# Binding Immunity protein 70 with a nanobody

The surface of interest on Immunity protein 70, from Actinomycetes, is made of helices and neighbouring loop residues. The binder that covers it is a nanobody, a single antibody domain with three binding loops, CDR1, CDR2 and CDR3.

Target sequence: MGLMLFPGDGDVTSPDVSWSYTSFHMFREWLADVEGFTLAEMNGFGGDRAWSSISTTLTPLLDHPDDDGSLTTTQCAVMLPRLEAIIDQFHPEDSDPVLQRRVDDTRQLVTVMKYCLDKGAELLFG

Starting binder: QLQLQESGPGLVKPSETLSLTCTVSGGSVTSIYYAWGWIRQPPGKGLEWIGDIIHSKYTLYNPSLENRVTISVDTSKNQFSLKLSSVTAADTAVYYCARVEVTHDGEIEEDVRGQGTLVTVSS

All structures, and all verdicts on whether binding rises, falls or holds, are computed rather than measured. Each trial mutates the template, meaning the best design so far, and is compared with it. Residues are numbered sequentially along each chain, not by an antibody scheme.

## 1. Tyr33Phe

For the Tyr33Phe variant, predicted binding to the target is far better. The starting design cannot be placed reliably on the target, whereas the variant rests Phe33, in CDR1, against the target loop of Ser55, Thr56 and Thr57. Only a hydroxyl is removed, which suggests that this group is costly to bury or has no room there. This variant becomes the template.

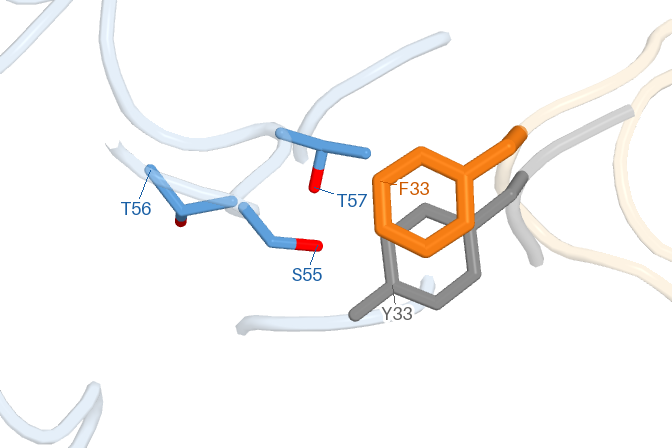
Tyr33Phe beside target Ser55, Thr56 and Thr57, with the old side chain gray, the new one orange and target residues blue. The close-ups each come from a single predicted structure, whose polar contacts are dashed; a bond that most other predictions lack is treated as absent in the text.

## 2. Phe33Arg + Tyr58Ala

There is reason to expect that Phe33Arg + Tyr58Ala makes binding far weaker. In the template, Phe33 meets the target loop, while Tyr58 of CDR2 lies against target Leu80, Pro81, Glu84, Lys114 and Leu117 and hydrogen-bonds to Glu84. With both rings gone, no dependable binding arrangement emerges. Either loss could be responsible.

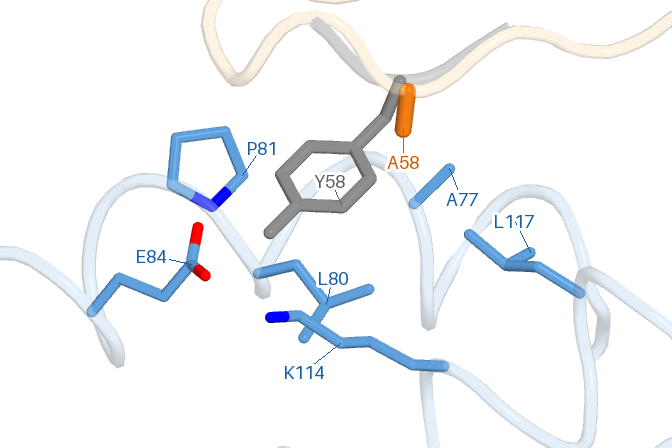
Tyr58Ala laid onto the template's pose, near target Leu80, Pro81, Glu84, Lys114 and Leu117.

## 3. Tyr58Trp

Tyr58Trp pushes predicted binding sharply downward. The binder's tyrosine fits against the target helices, but with tryptophan the placement of the whole binder becomes uncertain. Aromatic character alone seems insufficient: the larger ring may not fit, and it cannot present the same hydroxyl to target Glu84.

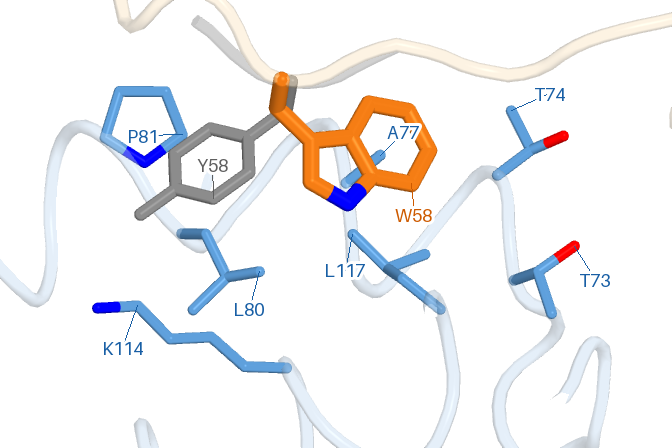
Tyr58Trp laid onto the template's pose, near target Ala77, Leu80, Pro81, Lys114 and Leu117.

## 4. Ile108Trp

Applied to this binder, Ile108Trp is predicted to be highly detrimental to binding. Ile108, in CDR3, sits against target Thr74, and the variant yields no trustworthy complex. A plausible reading is that a broad, rigid ring cannot use the space that suits a smaller aliphatic side chain.

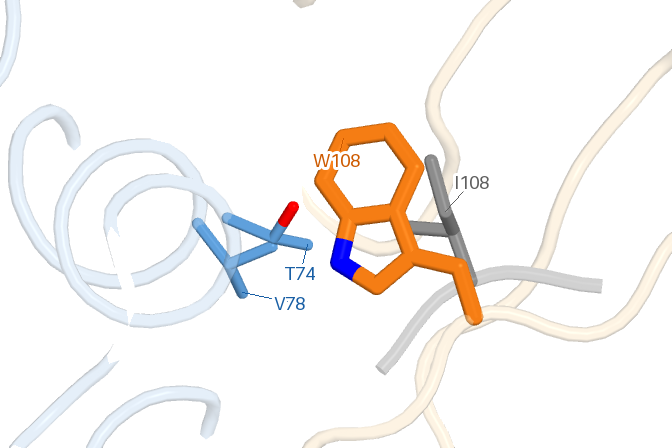
Ile108Trp with target Thr74 and Val78.

## 5. His55Gly

The His55Gly mutant is expected to bind far more tightly than the template. His55, in CDR2, presses against target Pro81, while glycine only grazes it, so added contact does not explain the gain. Glycine may relieve crowding or allow a backbone shape that seats the loop better. The mutation joins Phe33 in the template.

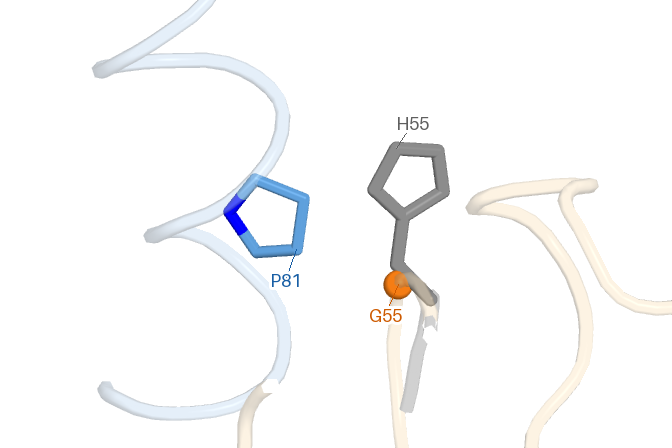
His55Gly next to target Pro81.

## 6. Gly55Met + Gly106Tyr

For the Gly55Met + Gly106Tyr variant, modelled binding is far worse. Both binder glycines skim the target, Gly55 at Pro81 and Gly106, in CDR3, at Pro60, Thr74, Gln75 and Val78. With large side chains in their place, the binder has no well-defined position. A glycine this close to a partner often marks a spot with little room, although the trial does not separate the two mutations.

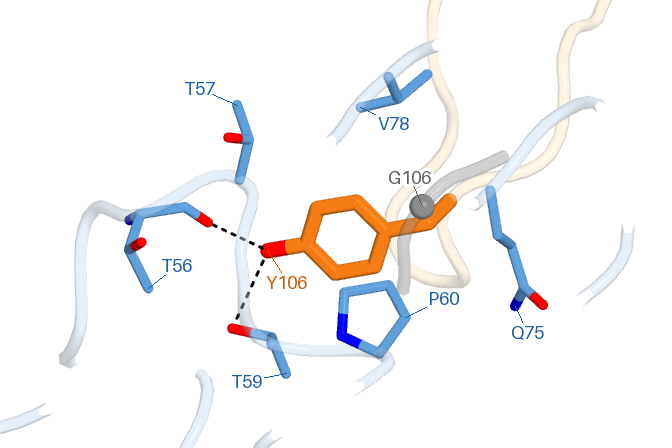
Gly106Tyr among target Thr56, Thr57, Thr59, Pro60, Gln75 and Val78.

## 7. Phe33His

There is reason to expect weaker binding from Phe33His. Where phenylalanine lies against target Ser55, Thr56 and Thr57, histidine just brushes Ser55 and Thr57. Its smaller, more polar ring probably covers this loop less well.

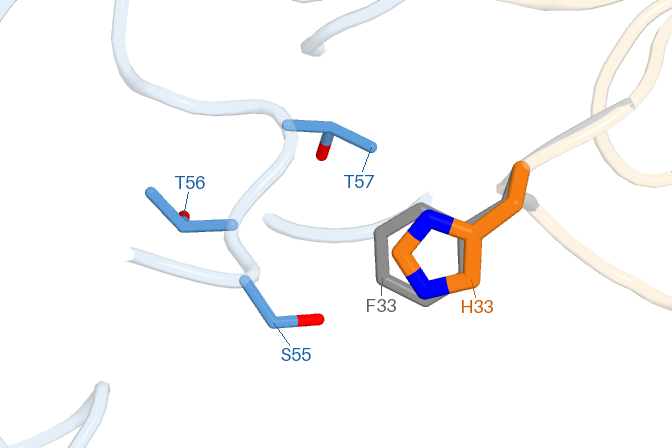
Phe33His with target Ser55, Thr56 and Thr57.

## 8. Tyr58Phe

Tyr58Phe moves computed binding downward. The ring still meets target Leu80, Pro81, Glu84 and Lys114, but the hydrogen bond to Glu84 and the contact with Leu117 disappear. Compare trial 1, where the same chemical change has the opposite effect. A hydroxyl at an interface tends to pay its way when it has a partner, as this one does in the target's carboxylate.

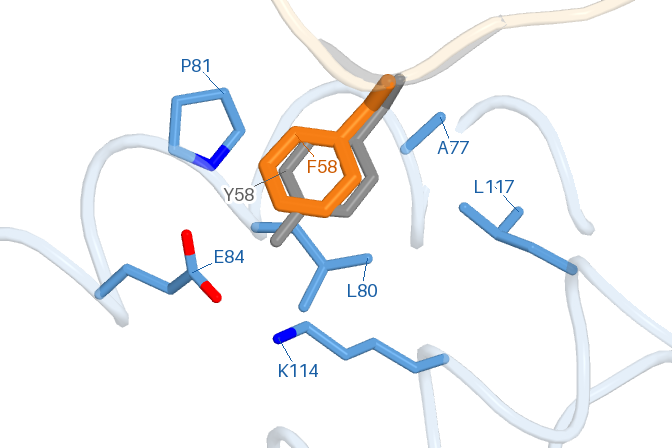
Tyr58Phe with target Leu80, Pro81, Glu84, Lys114 and Leu117.

## 9. Phe33Asn + Lys57Leu

In this binder, Phe33Asn + Lys57Leu is predicted to harm binding severely. Asn33 keeps only a faint contact with target Thr57, and the binder's neighbouring Ile32 loses its hold on that residue. In CDR2, Lys57 forms a salt bridge with target Glu84, though it also lies near the like charge of target Lys114; leucine makes no lasting contact. Both the loosened CDR1 and the missing salt bridge may contribute.

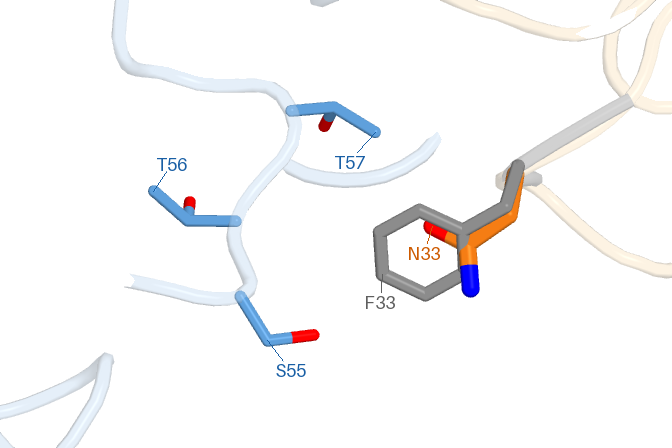
Phe33Asn with target Ser55, Thr56 and Thr57.

## 10. Ile32Leu + Val102Ile

The Ile32Leu + Val102Ile mutant is expected to bind about as well as the template. Ile32 rests on target Thr57 and Arg82, whereas leucine touches these and Pro81 only lightly. In CDR3, either residue at position 102 meets target Val78, and the binder's His104 gains a contact with target Ser52. Small gains and losses may cancel, and the template is unchanged.

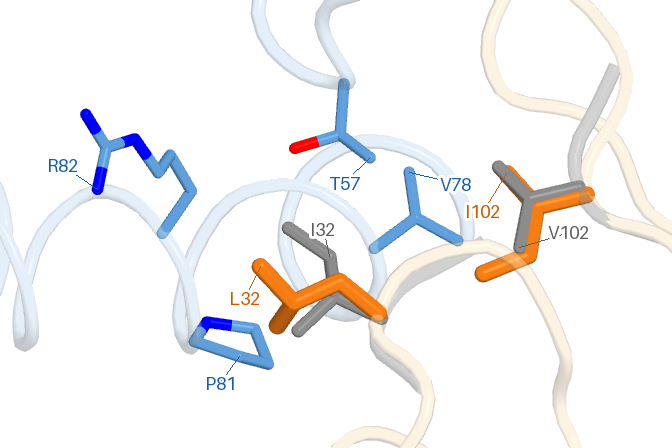
Ile32Leu + Val102Ile with target Thr57, Val78, Pro81 and Arg82.

## 11. Glu101Arg + Ile108Leu

For the Glu101Arg + Ile108Leu variant, the interface is predicted to bind better. Leu108 keeps isoleucine's contact with target Thr74 and also reaches Val78. Position 101, also in CDR3, has no persistent target contact before or after. The added hydrophobic packing is a reasonable explanation, but the charge reversal could act indirectly, and neither mutation is tested alone. Both enter the template.

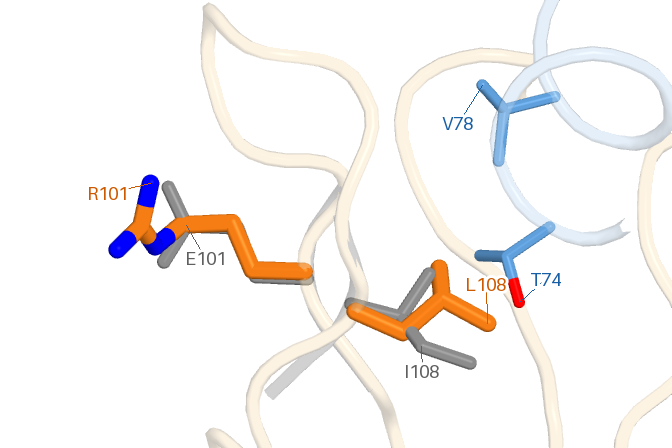
Glu101Arg + Ile108Leu with target Thr74 and Val78.

## 12. Val100His

There is reason to expect that Val100His leaves binding about where it is. Neither side chain at this CDR3 position engages the target consistently. Elsewhere, binder Leu60 picks up target Thr73 while binder Leu108 lets go of target Val78, perhaps an even exchange. The template keeps valine.

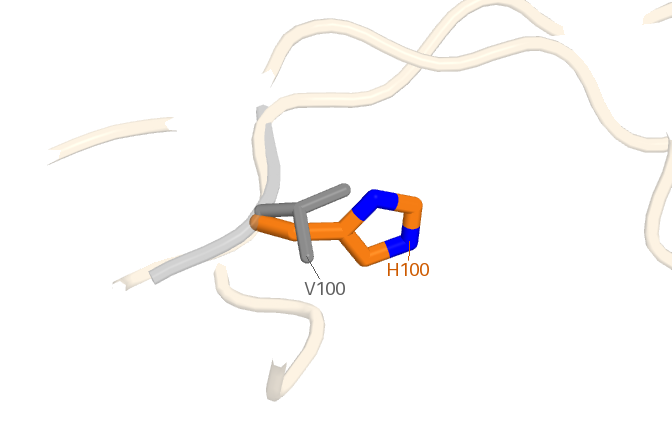
Val100His, with no target residue near enough to draw.

## 13. Ser56Gly

Ser56Gly pushes predicted binding essentially nowhere. The binder's Ser56 has no stable contact with the target, and neither does glycine. Although it sits in CDR2 between Gly55 and Lys57, its side chain appears dispensable. The mutation is not carried forward.

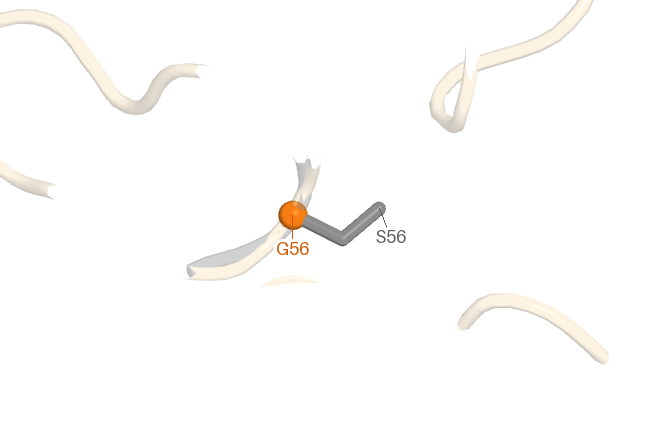
Ser56Gly, with no target residue within drawing range.

## 14. Ile54Arg + Leu60Ile

Applied to the template, Ile54Arg + Leu60Ile is predicted to be strongly detrimental. In CDR2, Ile54 lies against target Ala77 and Val78, while arginine meets Ala77 and Pro81. Ile60 retains leucine's contacts with target Thr74 and Ala77 and adds Thr73. Binder His104 gains a backbone hydrogen bond to target Thr59, but binder Leu108 loses target Val78.

New contacts evidently do not guarantee improvement. Placing a charge on a nonpolar patch and partly uncovering target Val78 may be the cost, though Leu60Ile could share the blame.

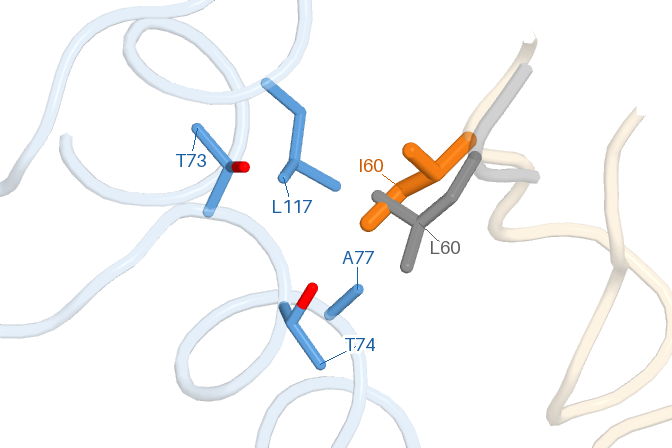
Leu60Ile with target Thr73, Thr74, Ala77 and Leu117.

## 15. Tyr58Ala + Leu108Tyr

The Tyr58Ala + Leu108Tyr mutant is expected to bind far less tightly than the template. Alanine removes the ring and the hydrogen bond to target Glu84, while tyrosine adds bulk where leucine meets target Thr74 and Val78. The variant cannot be positioned with confidence. This agrees with trials 4 and 8, which suggest that both positions are sensitive, but their shares here are unknown.

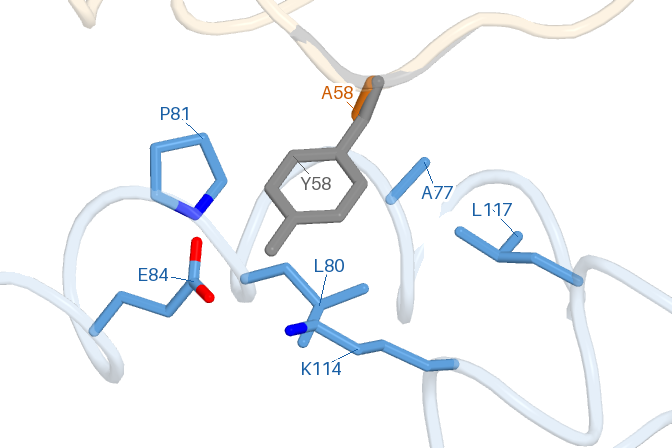
Tyr58Ala superimposed on the template's pose, near target Leu80, Pro81, Glu84, Lys114 and Leu117.

## What this target wants from a binder

The best design overall comes from trial 11 and carries Tyr33Phe + His55Gly + Glu101Arg + Ile108Leu. Its interface is modelled with confidence, and its predicted binding is far better than that of the start.

Final binder: QLQLQESGPGLVKPSETLSLTCTVSGGSVTSIFYAWGWIRQPPGKGLEWIGDIIGSKYTLYNPSLENRVTISVDTSKNQFSLKLSSVTAADTAVYYCARVRVTHDGELEEDVRGQGTLVTVSS

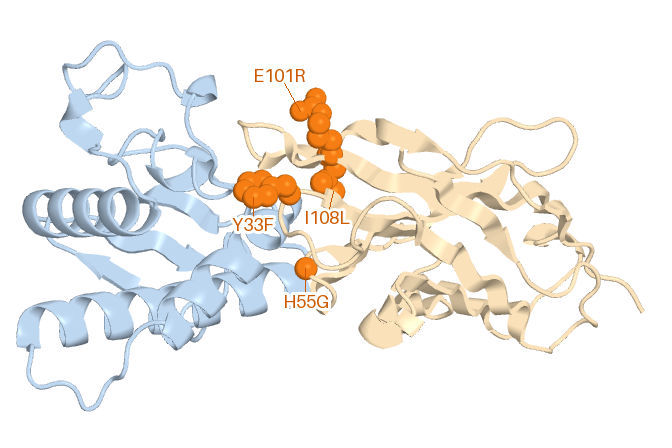
The whole final complex, with the target pale blue, the binder pale orange and side chains that differ from the start as orange spheres.

In CDR1, the predictions favor phenylalanine at position 33 against the target's Ser55 to Thr57 loop, with an aliphatic residue at 32 alongside. In CDR2 they favor glycine over histidine at 55 and tyrosine at 58, whose hydroxyl shares target Glu84 with the binder's Lys57. Aliphatic side chains at binder positions 54, 60, 102 and 108 cover the target patch of Thr74, Ala77 and Val78, and binder Asp105 adds a backbone hydrogen bond to target Gln75. Binder positions 56 and 100 tolerate the changes tried.

The predictions disfavor more polar side chains at binder position 33, a lost hydroxyl or larger ring at 58, and bulky aromatics at 108. On the less certain evidence of paired mutations, they also argue against arginine at 54, removing the lysine at 57, and putting large side chains in place of the glycines at 55 and 106.